# A helical minibinder for a putative transcriptional regulator from Ancylobacter

The target is a putative Zn-ribbon and helix-turn-helix transcriptional regulator from Ancylobacter, and the sequence used may be just one domain of it. Nothing here is measured: every structure and outcome is a computed prediction.

Target sequence: MDLEERVLAIVGRSRGGLTVEAVSEAYAKDMEKDIKETLDRLSQEGQVNRNRGANGQPTTYHRAVIHRRGQSPASE

Starting design, a minibinder of 94 residues: SAFLNLLRSASELRRSLSPEDRRRLVRGVRRRDADALVRFIESRAPGSTPSQLVGMALVISELMAQNGVDDPDLSERIARHVRRLVRAKRAAAQ

Co-folded model of the target and the binder:
């Protein structure tokens, strides 16, 4: 969903009118959700490592390391 | 950024409204007159970009907030109409 479609969806689902600030906040939350869903999908696919924080620490995402130290592709 | 350009379109529209057009929009919003608001949008649509059309929806939504208008059907009607116009503009540009 592109930018114009997202903004119109935000406006159209509101009970009342939205200030520009409220639209901006709703847009930011929509983008944050999409980013998280993408990172979680990439983690499931092995392209990103997900580290779930403990004790209220936030979840972090890291690029997966794809080459092995000291190993050849044909290693046995 | 594209989002900031969209906000700029709404701001430019607010500044460029004649006193008469501003009164039309406020009246349409206070009366919850979706047809009047759609007519305003349609009158400006031929010369408008997709971003400017969405800017009109933003201006109307802000006027609803400023005037305490809580009308989900109005919000949906305006957004749906603008979406139709944006899609038509994009289709014509292909």
């Amino acid at each position: 969903m592109d930018l114009e479609e997202r903004v119109l969806a935000i406006v159209g689902r509101s009970r009342g009118g939205l200030t520009v600030e409220a639209v901006s906040e709703a847009y930011a939350k929509d983008m944050e959700k999409d980013i998280k869903e993408t990172l979680d999908r990439l983690s499931q696919e092995g392209q990103v490592n997900r580290n779930r924080g403990a004790n209220g620490q936030p979840t972090t995402y890291h690029r997966a390391v794809i080459h092995r130290r000291g190993q050849s592709p044909a290693s046995e | 950024s594209a989002f900031l350009n969209l906000l700029r379109s709404a701001s430019e529209l607010r500044r460029s409204l004649s006193p008469e057009d501003r009164r039309r929009l406020v009246r349409g919003v206070r009366r919850r007159d979706a047809d009047a608001l759609v007519r305003f949008i349609e009158s400006r649509a031929p010369g408008s970009t997709p971003s400017q059309l969405v800017g009109m929806a933003l201006v109307i939504s802000e006027l609803m907030a400023q005037n305490g208008v809580d009308d989900p059907d109005l919000s949906e009607r305006i957004a749906r109409h603008v979406r139709r116009l944006v899609r038509a503009k994009r289709a014509a540009a292909q």

The starting design lies against two target helices and the loop between them. From binder helix 1, Phe3, Leu6 and Leu7 cover a largely nonpolar patch formed by the target's Leu3, Val7, Val20, Ser24 and Tyr27. Val54 and Leu58 in helix 4 and Val82 in helix 5 extend the cover to the target's Leu8 and Val23.

The binder's stretch from Ser61 to Ser75 follows the target loop from Ser14 to Leu18, making several backbone hydrogen bonds. Elsewhere, the binder's Arg83, Arg87 and Arg90 form salt bridges with the target's acidic Asp2, Glu4 and Glu5. Each trial alters the best design so far, called the parent sequence, and is compared with it.

Trial 1. Ser61 to Tyr and Arg90 to Asn together score below the parent sequence in the prediction. In the parent, Ser61 of helix 4 rests on the target's Val11 and hydrogen-bonds to the backbone of Leu18, while Arg90 of helix 5 pairs with the target's Asp2 and Glu4. The variant cannot be placed reliably on the target. Tyrosine may crowd the loop, and asparagine cannot form salt bridges, but either substitution could be responsible. Neither is kept.

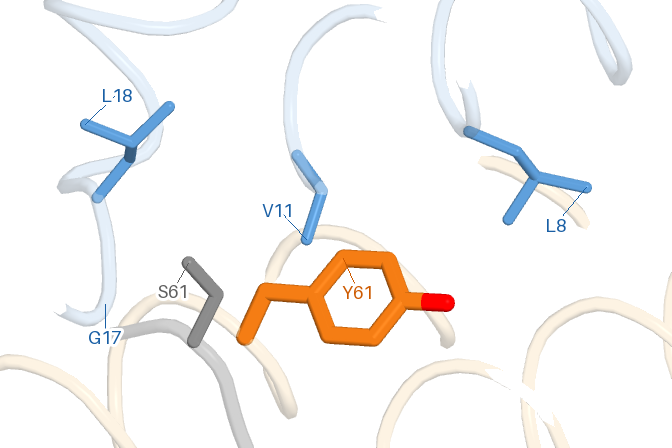
Binder Ser61 to Tyr, with the old side chain in gray, the new one in orange, and target Leu8, Val11, Gly17 and Leu18 in blue. Each close-up shows one of several predicted models, with close polar atoms joined by dashes; the text follows the consensus of the predictions, so the two can differ.

Trial 2. With Leu58 to Trp and Val69 to Gly, predicted binding is weaker. Leu58 in helix 4 sits against the target's Val7 and Val23, whereas Val69, in a binder loop, only grazes the target's Gly16 and Gly17. No dependable bound structure emerges. Tryptophan could be too bulky beside the valines, or glycine could loosen the loop, and this pair cannot tell us which. The parent sequence stays.

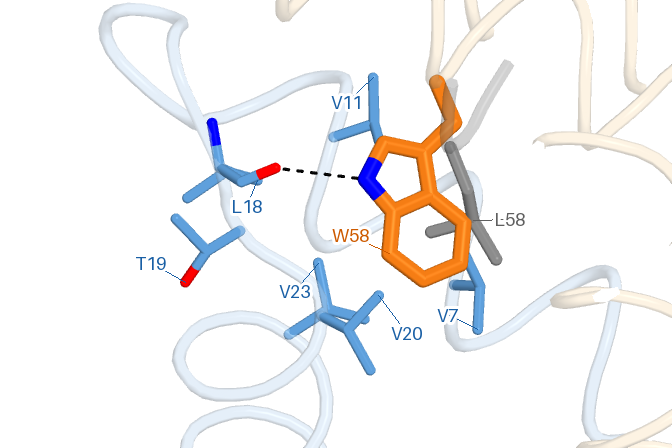
Binder Leu58 to Trp, near target Val7, Val11, Leu18, Thr19, Val20 and Val23.

Trial 3. Leu4 to Arg is computed to be favorable. Neither side chain at this helix 1 position makes lasting contact with the target. Elsewhere, the binder's Ser75 settles against the target's Gly12, Glu62 loses its backbone hydrogen bond to the target's Leu18, and Met64 leaves the target's Gly17. These shifts do not clearly explain the gain, though arginine may suit an exposed position better than leucine. Arg4 is carried forward.

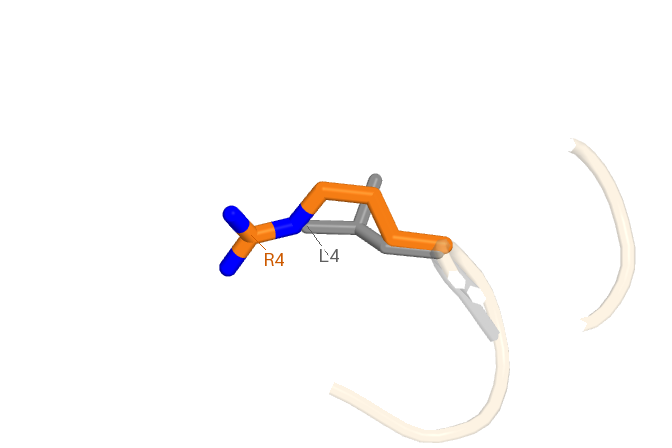
Binder Leu4 to Arg, with no target residue near enough to draw.

Trial 4. Leu6 to Phe comes out far behind in the prediction. Leu6, also in helix 1, nestles against the target's Leu3 and Val7, and with phenylalanine there the complex has no trustworthy arrangement. Both side chains are hydrophobic, so shape is the likely problem: a broad, rigid ring may not fit where a branched aliphatic group does. Leucine is retained.

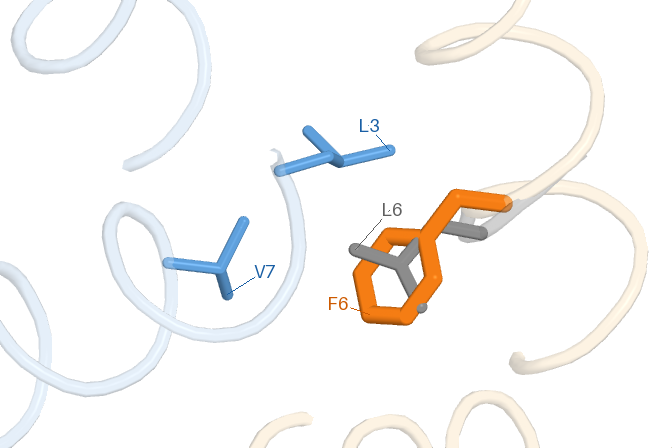
Binder Leu6 to Phe, beside target Leu3 and Val7.

Trial 5. Leu6 to Ala makes predicted binding much weaker. Again the binder's placement is uncertain. Alanine is well suited to helices, but its methyl group probably cannot cover the target's Leu3 and Val7 as leucine does. With both a larger and a smaller nonpolar residue faring badly, this position appears sensitive to size, and Leu6 stays.

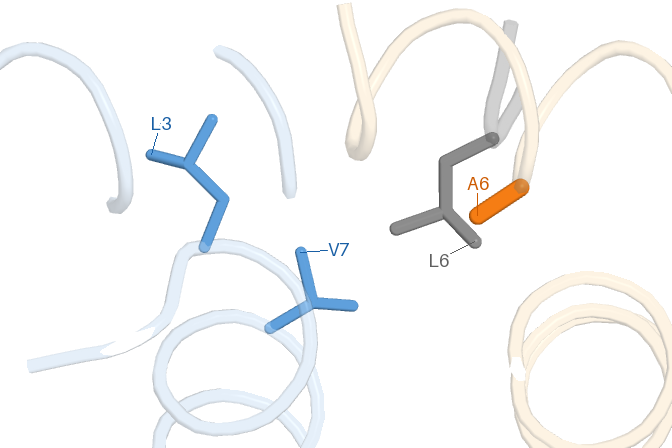
Binder Leu6 to Ala, beside target Leu3 and Val7.

Trial 6. Pro72 to Phe leaves the prediction about level with the parent sequence. Proline, in helix 5, leans on the target's Arg15. Phenylalanine keeps that contact, adds a backbone hydrogen bond with the same residue, and reaches the target's Arg13. Meanwhile the binder's Ser75 loses both its contact with Gly12 and its hydrogen bond to Ser14 on the target. Gains and losses plausibly cancel, and the substitution is not adopted.

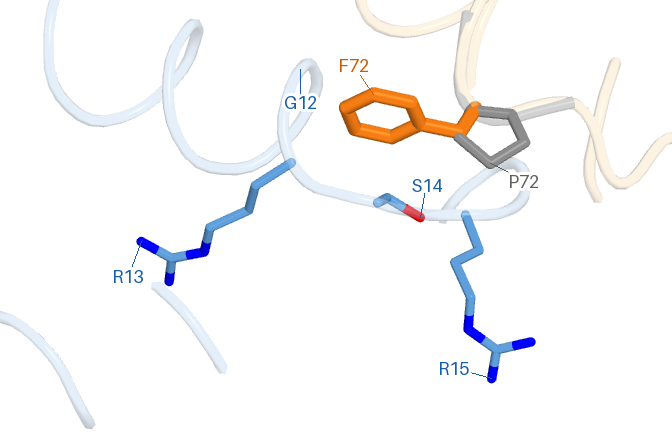
Binder Pro72 to Phe, near target Gly12, Arg13, Ser14 and Arg15.

Trial 7. The pairing of Phe3 to Tyr and Leu58 to Glu is computed to be strongly unfavorable. In the parent, Phe3 spans the target's Leu3, Val7, Ser24 and Tyr27, and Leu58 covers Val7 and Val23. The variant yields no reliable docking. Both substitutions bring polar groups to a greasy surface, and burying a carboxylate is generally costly, but their separate effects are unknown. Both are discarded.

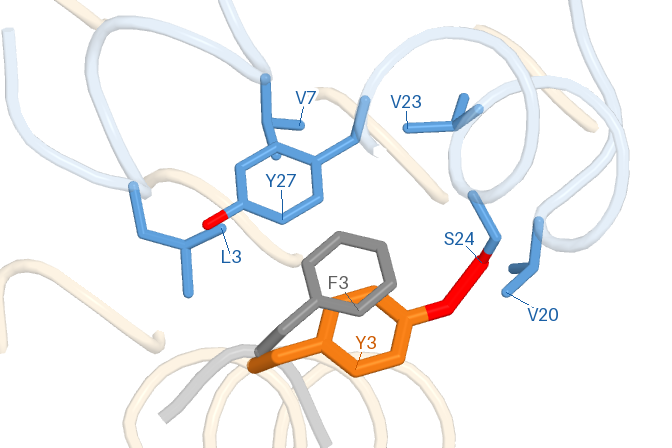
Binder Phe3 to Tyr, among target Leu3, Val7, Val20, Val23, Ser24 and Tyr27.

Trial 8. For Leu6 to Lys, predicted binding is weaker. Lysine still touches the target's Leu3 but gives up Val7, and the binder's Ser75 loses its hold on the target's Gly12 and Ser14. The setback is smaller than with phenylalanine or alanine, perhaps because a flexible hydrocarbon stem can partly stand in for leucine. Leu6 remains in the parent sequence.

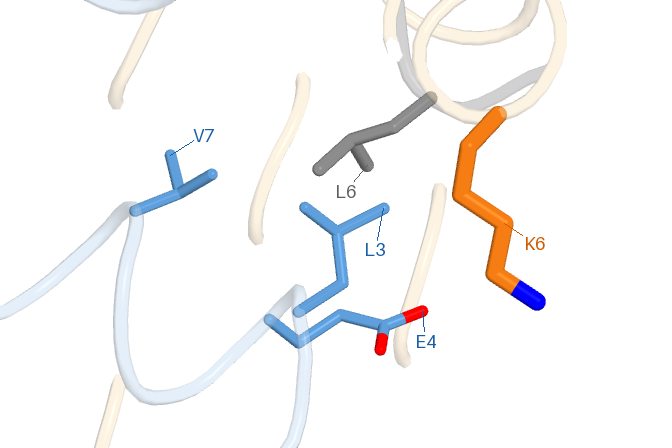
Binder Leu6 to Lys, near target Leu3, Glu4 and Val7.

Trial 9. Ser75 to Asn comes out ahead in the prediction. Serine, in helix 5, touches the target's Gly12 and hydrogen-bonds to Ser14. Asparagine stays against Gly12 and bonds to the backbone of Ser14, Arg15 and Gly16, while the binder's Val69 gains a backbone hydrogen bond with the target's Gly17. The longer amide side chain can both donate and accept hydrogen bonds, which likely suits the loop's exposed peptide groups. Asn75 joins the parent sequence.

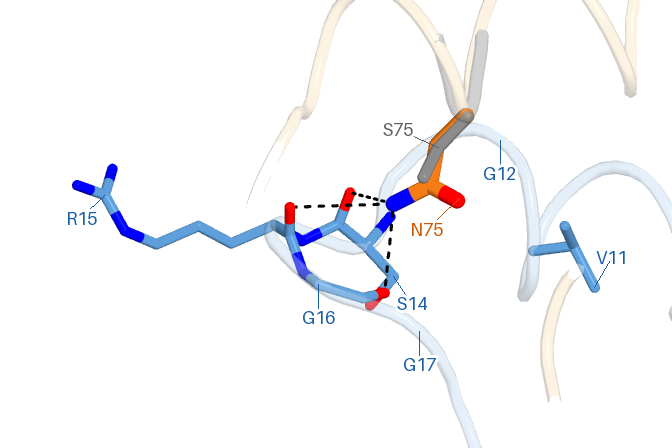
Binder Ser75 to Asn, with target Val11, Gly12, Ser14, Arg15, Gly16 and Gly17.

Trial 10. Phe3 to Asn scores far below the parent sequence in the prediction. The ring in this parent lies across the target's Leu3, Val7, Val23, Ser24 and Tyr27, whereas asparagine merely brushes Leu3. New contacts from the binder's Ser61 to the target's Val11, and from Asp70 to the backbone of the target's Gly16, do not compensate. This single substitution suggests that the large hydrophobic ring is a main anchor. Phe3 is kept.

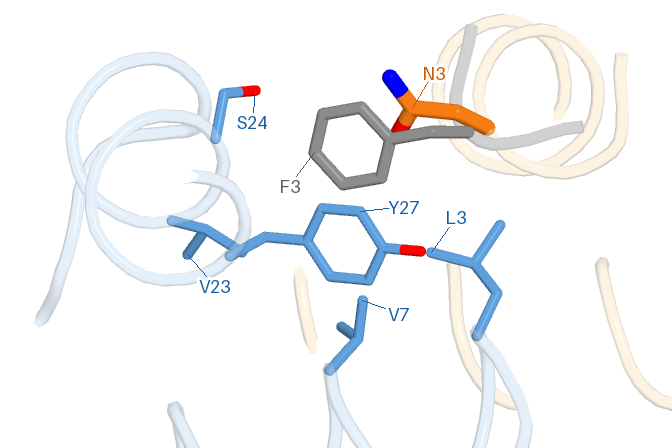
Binder Phe3 to Asn, among target Leu3, Val7, Val23, Ser24 and Tyr27.

Trial 11. After Glu76 to Gln, predicted binding is stronger. Both side chains, in helix 5, only skim the target's Gly12, and the neighboring Asn75 loses its contact with that glycine. The contacts therefore offer no explanation. Removing a negative charge at the edge of the interface may help, but that is conjecture. Gln76 is carried forward.

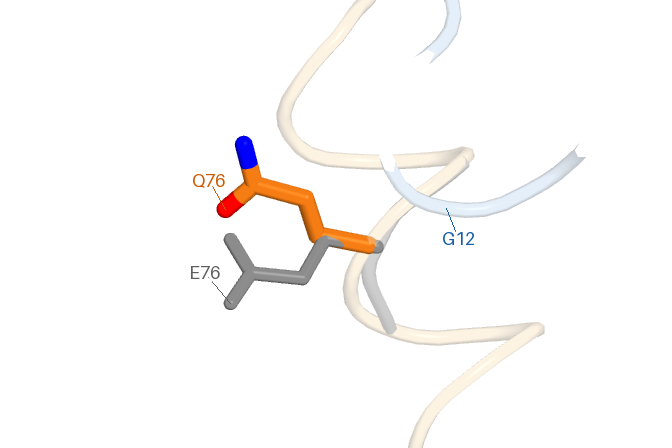
Binder Glu76 to Gln, near target Gly12.

Trial 12. Asp71 to Asn is computed to be roughly neutral. This binder loop residue hydrogen-bonds with the target's Arg15 from backbone to backbone, and asparagine does the same. The bond does not use the side chain, which probably explains why losing the charge matters little. The parent sequence is unchanged.

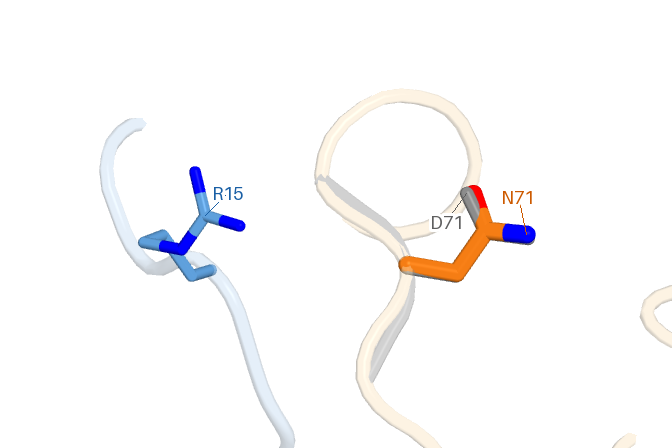
Binder Asp71 to Asn, next to target Arg15.

Trial 13. Arg87 to Lys makes no appreciable difference to predicted binding. Arginine, in helix 5, forms a salt bridge with the target's Glu5, while lysine makes no persistent target contact despite its positive charge. The bridge seems dispensable, possibly because the binder's Arg83 also pairs with Glu5. Lysine is not taken up.

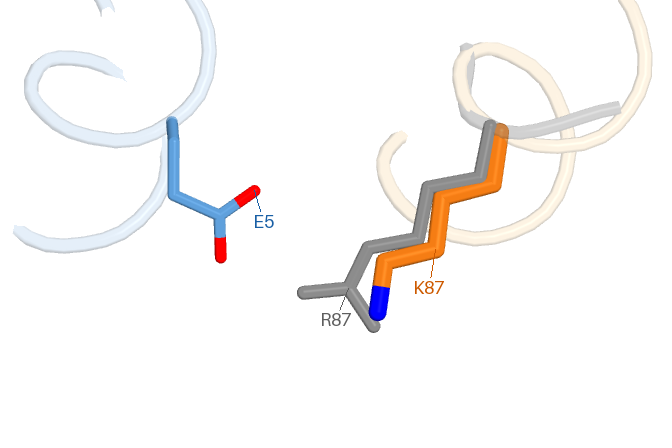
Binder Arg87 to Lys, near target Glu5.

Trial 14. Arg87 to His scores on a par with the parent sequence in the prediction. Histidine is shorter and mostly uncharged, and the salt bridge to the target's Glu5 dwindles to a glancing contact. As with lysine, the bridge is lost at no evident cost. Arg87 stays, since the substitution brings no gain.

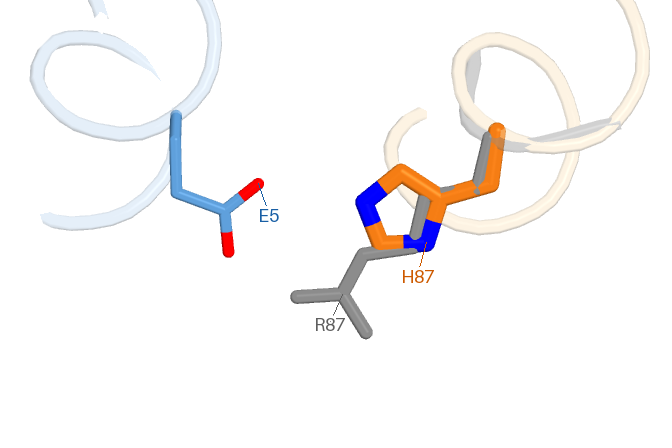
Binder Arg87 to His, near target Glu5.

Trial 15. Glu62 to Gln and Asp71 to Ser are together computed to be favorable. Position 62 in helix 4 lightly touches the target's Leu18 and Val20 both before and after, and Ser71 preserves the backbone hydrogen bond with the target's Arg15. The contacts thus leave the gain unexplained. A neutral amide may sit more easily beside nonpolar residues than a carboxylate does, but neither substitution is tested alone. Both enter the parent sequence.

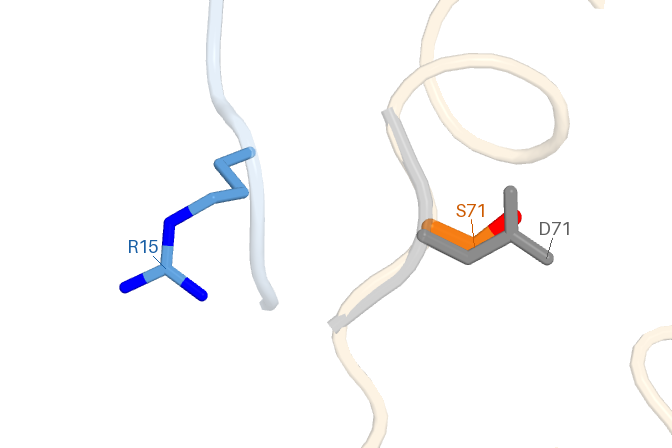
Binder Asp71 to Ser, next to target Arg15.

Trial 16. With Ser43 to Ala, predicted binding is essentially unchanged. The position lies in helix 3, and neither residue keeps any contact with the target. A small change away from the interface would be expected to do little, and serine is retained.

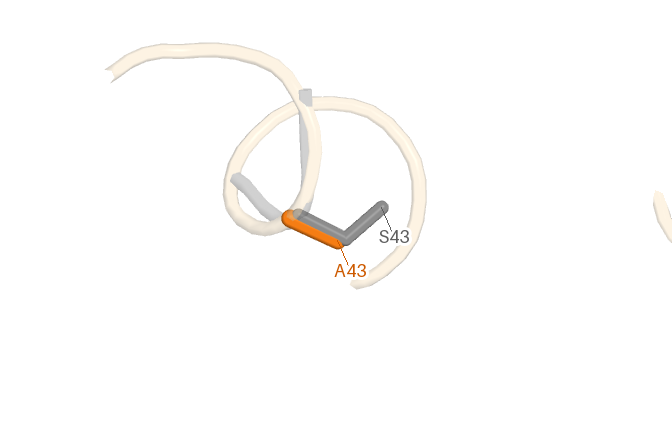
Binder Ser43 to Ala, with no target residue within drawing range.

The best design overall is the one from trial 15, which comes out far ahead of the start in the prediction and has a confidently modelled interface. It carries Leu4 to Arg, Glu62 to Gln, Asp71 to Ser, Ser75 to Asn and Glu76 to Gln.

Final design: SAFRNLLRSASELRRSLSPEDRRRLVRGVRRRDADALVRFIESRAPGSTPSQLVGMALVISQLMAQNGVDSPDLNQRIARHVRRLVRAKRAAAQ

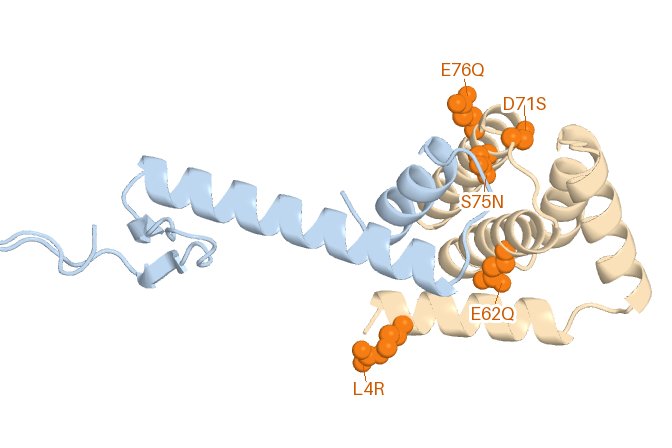
The whole final complex, with the target in pale blue, the binder in pale orange, and side chains that differ from the start as orange spheres.

The predictions favor a close hydrophobic fit around the target's Leu3, Val7 and Val23. Binder position 3 prefers a large nonpolar ring to a small polar residue, and position 6 prefers leucine to the larger, smaller and charged alternatives tried. Leu7, Val54, Leu58 and Val82 complete this surface, although none is tested alone. Substitutions that add bulk or charge at position 58, or bulk at Ser61, deserve caution, with the caveat that they appear only in pairs.

Along the target loop from Ser14 to Leu18, the predictions favor hydrogen bonds to the backbone, supplied by the binder's Ser61, the main chain at position 71 and especially the amide of Asn75. Nearby, neutral polar residues fare better than acidic ones at position 76 and at positions 62 and 71 taken together. The binder's Arg83 and Arg90 complement the target's Asp2, Glu4 and Glu5, while the salt bridge from Arg87 appears optional. Above all, the predictions argue against disturbing the fit of Phe3 and Leu6.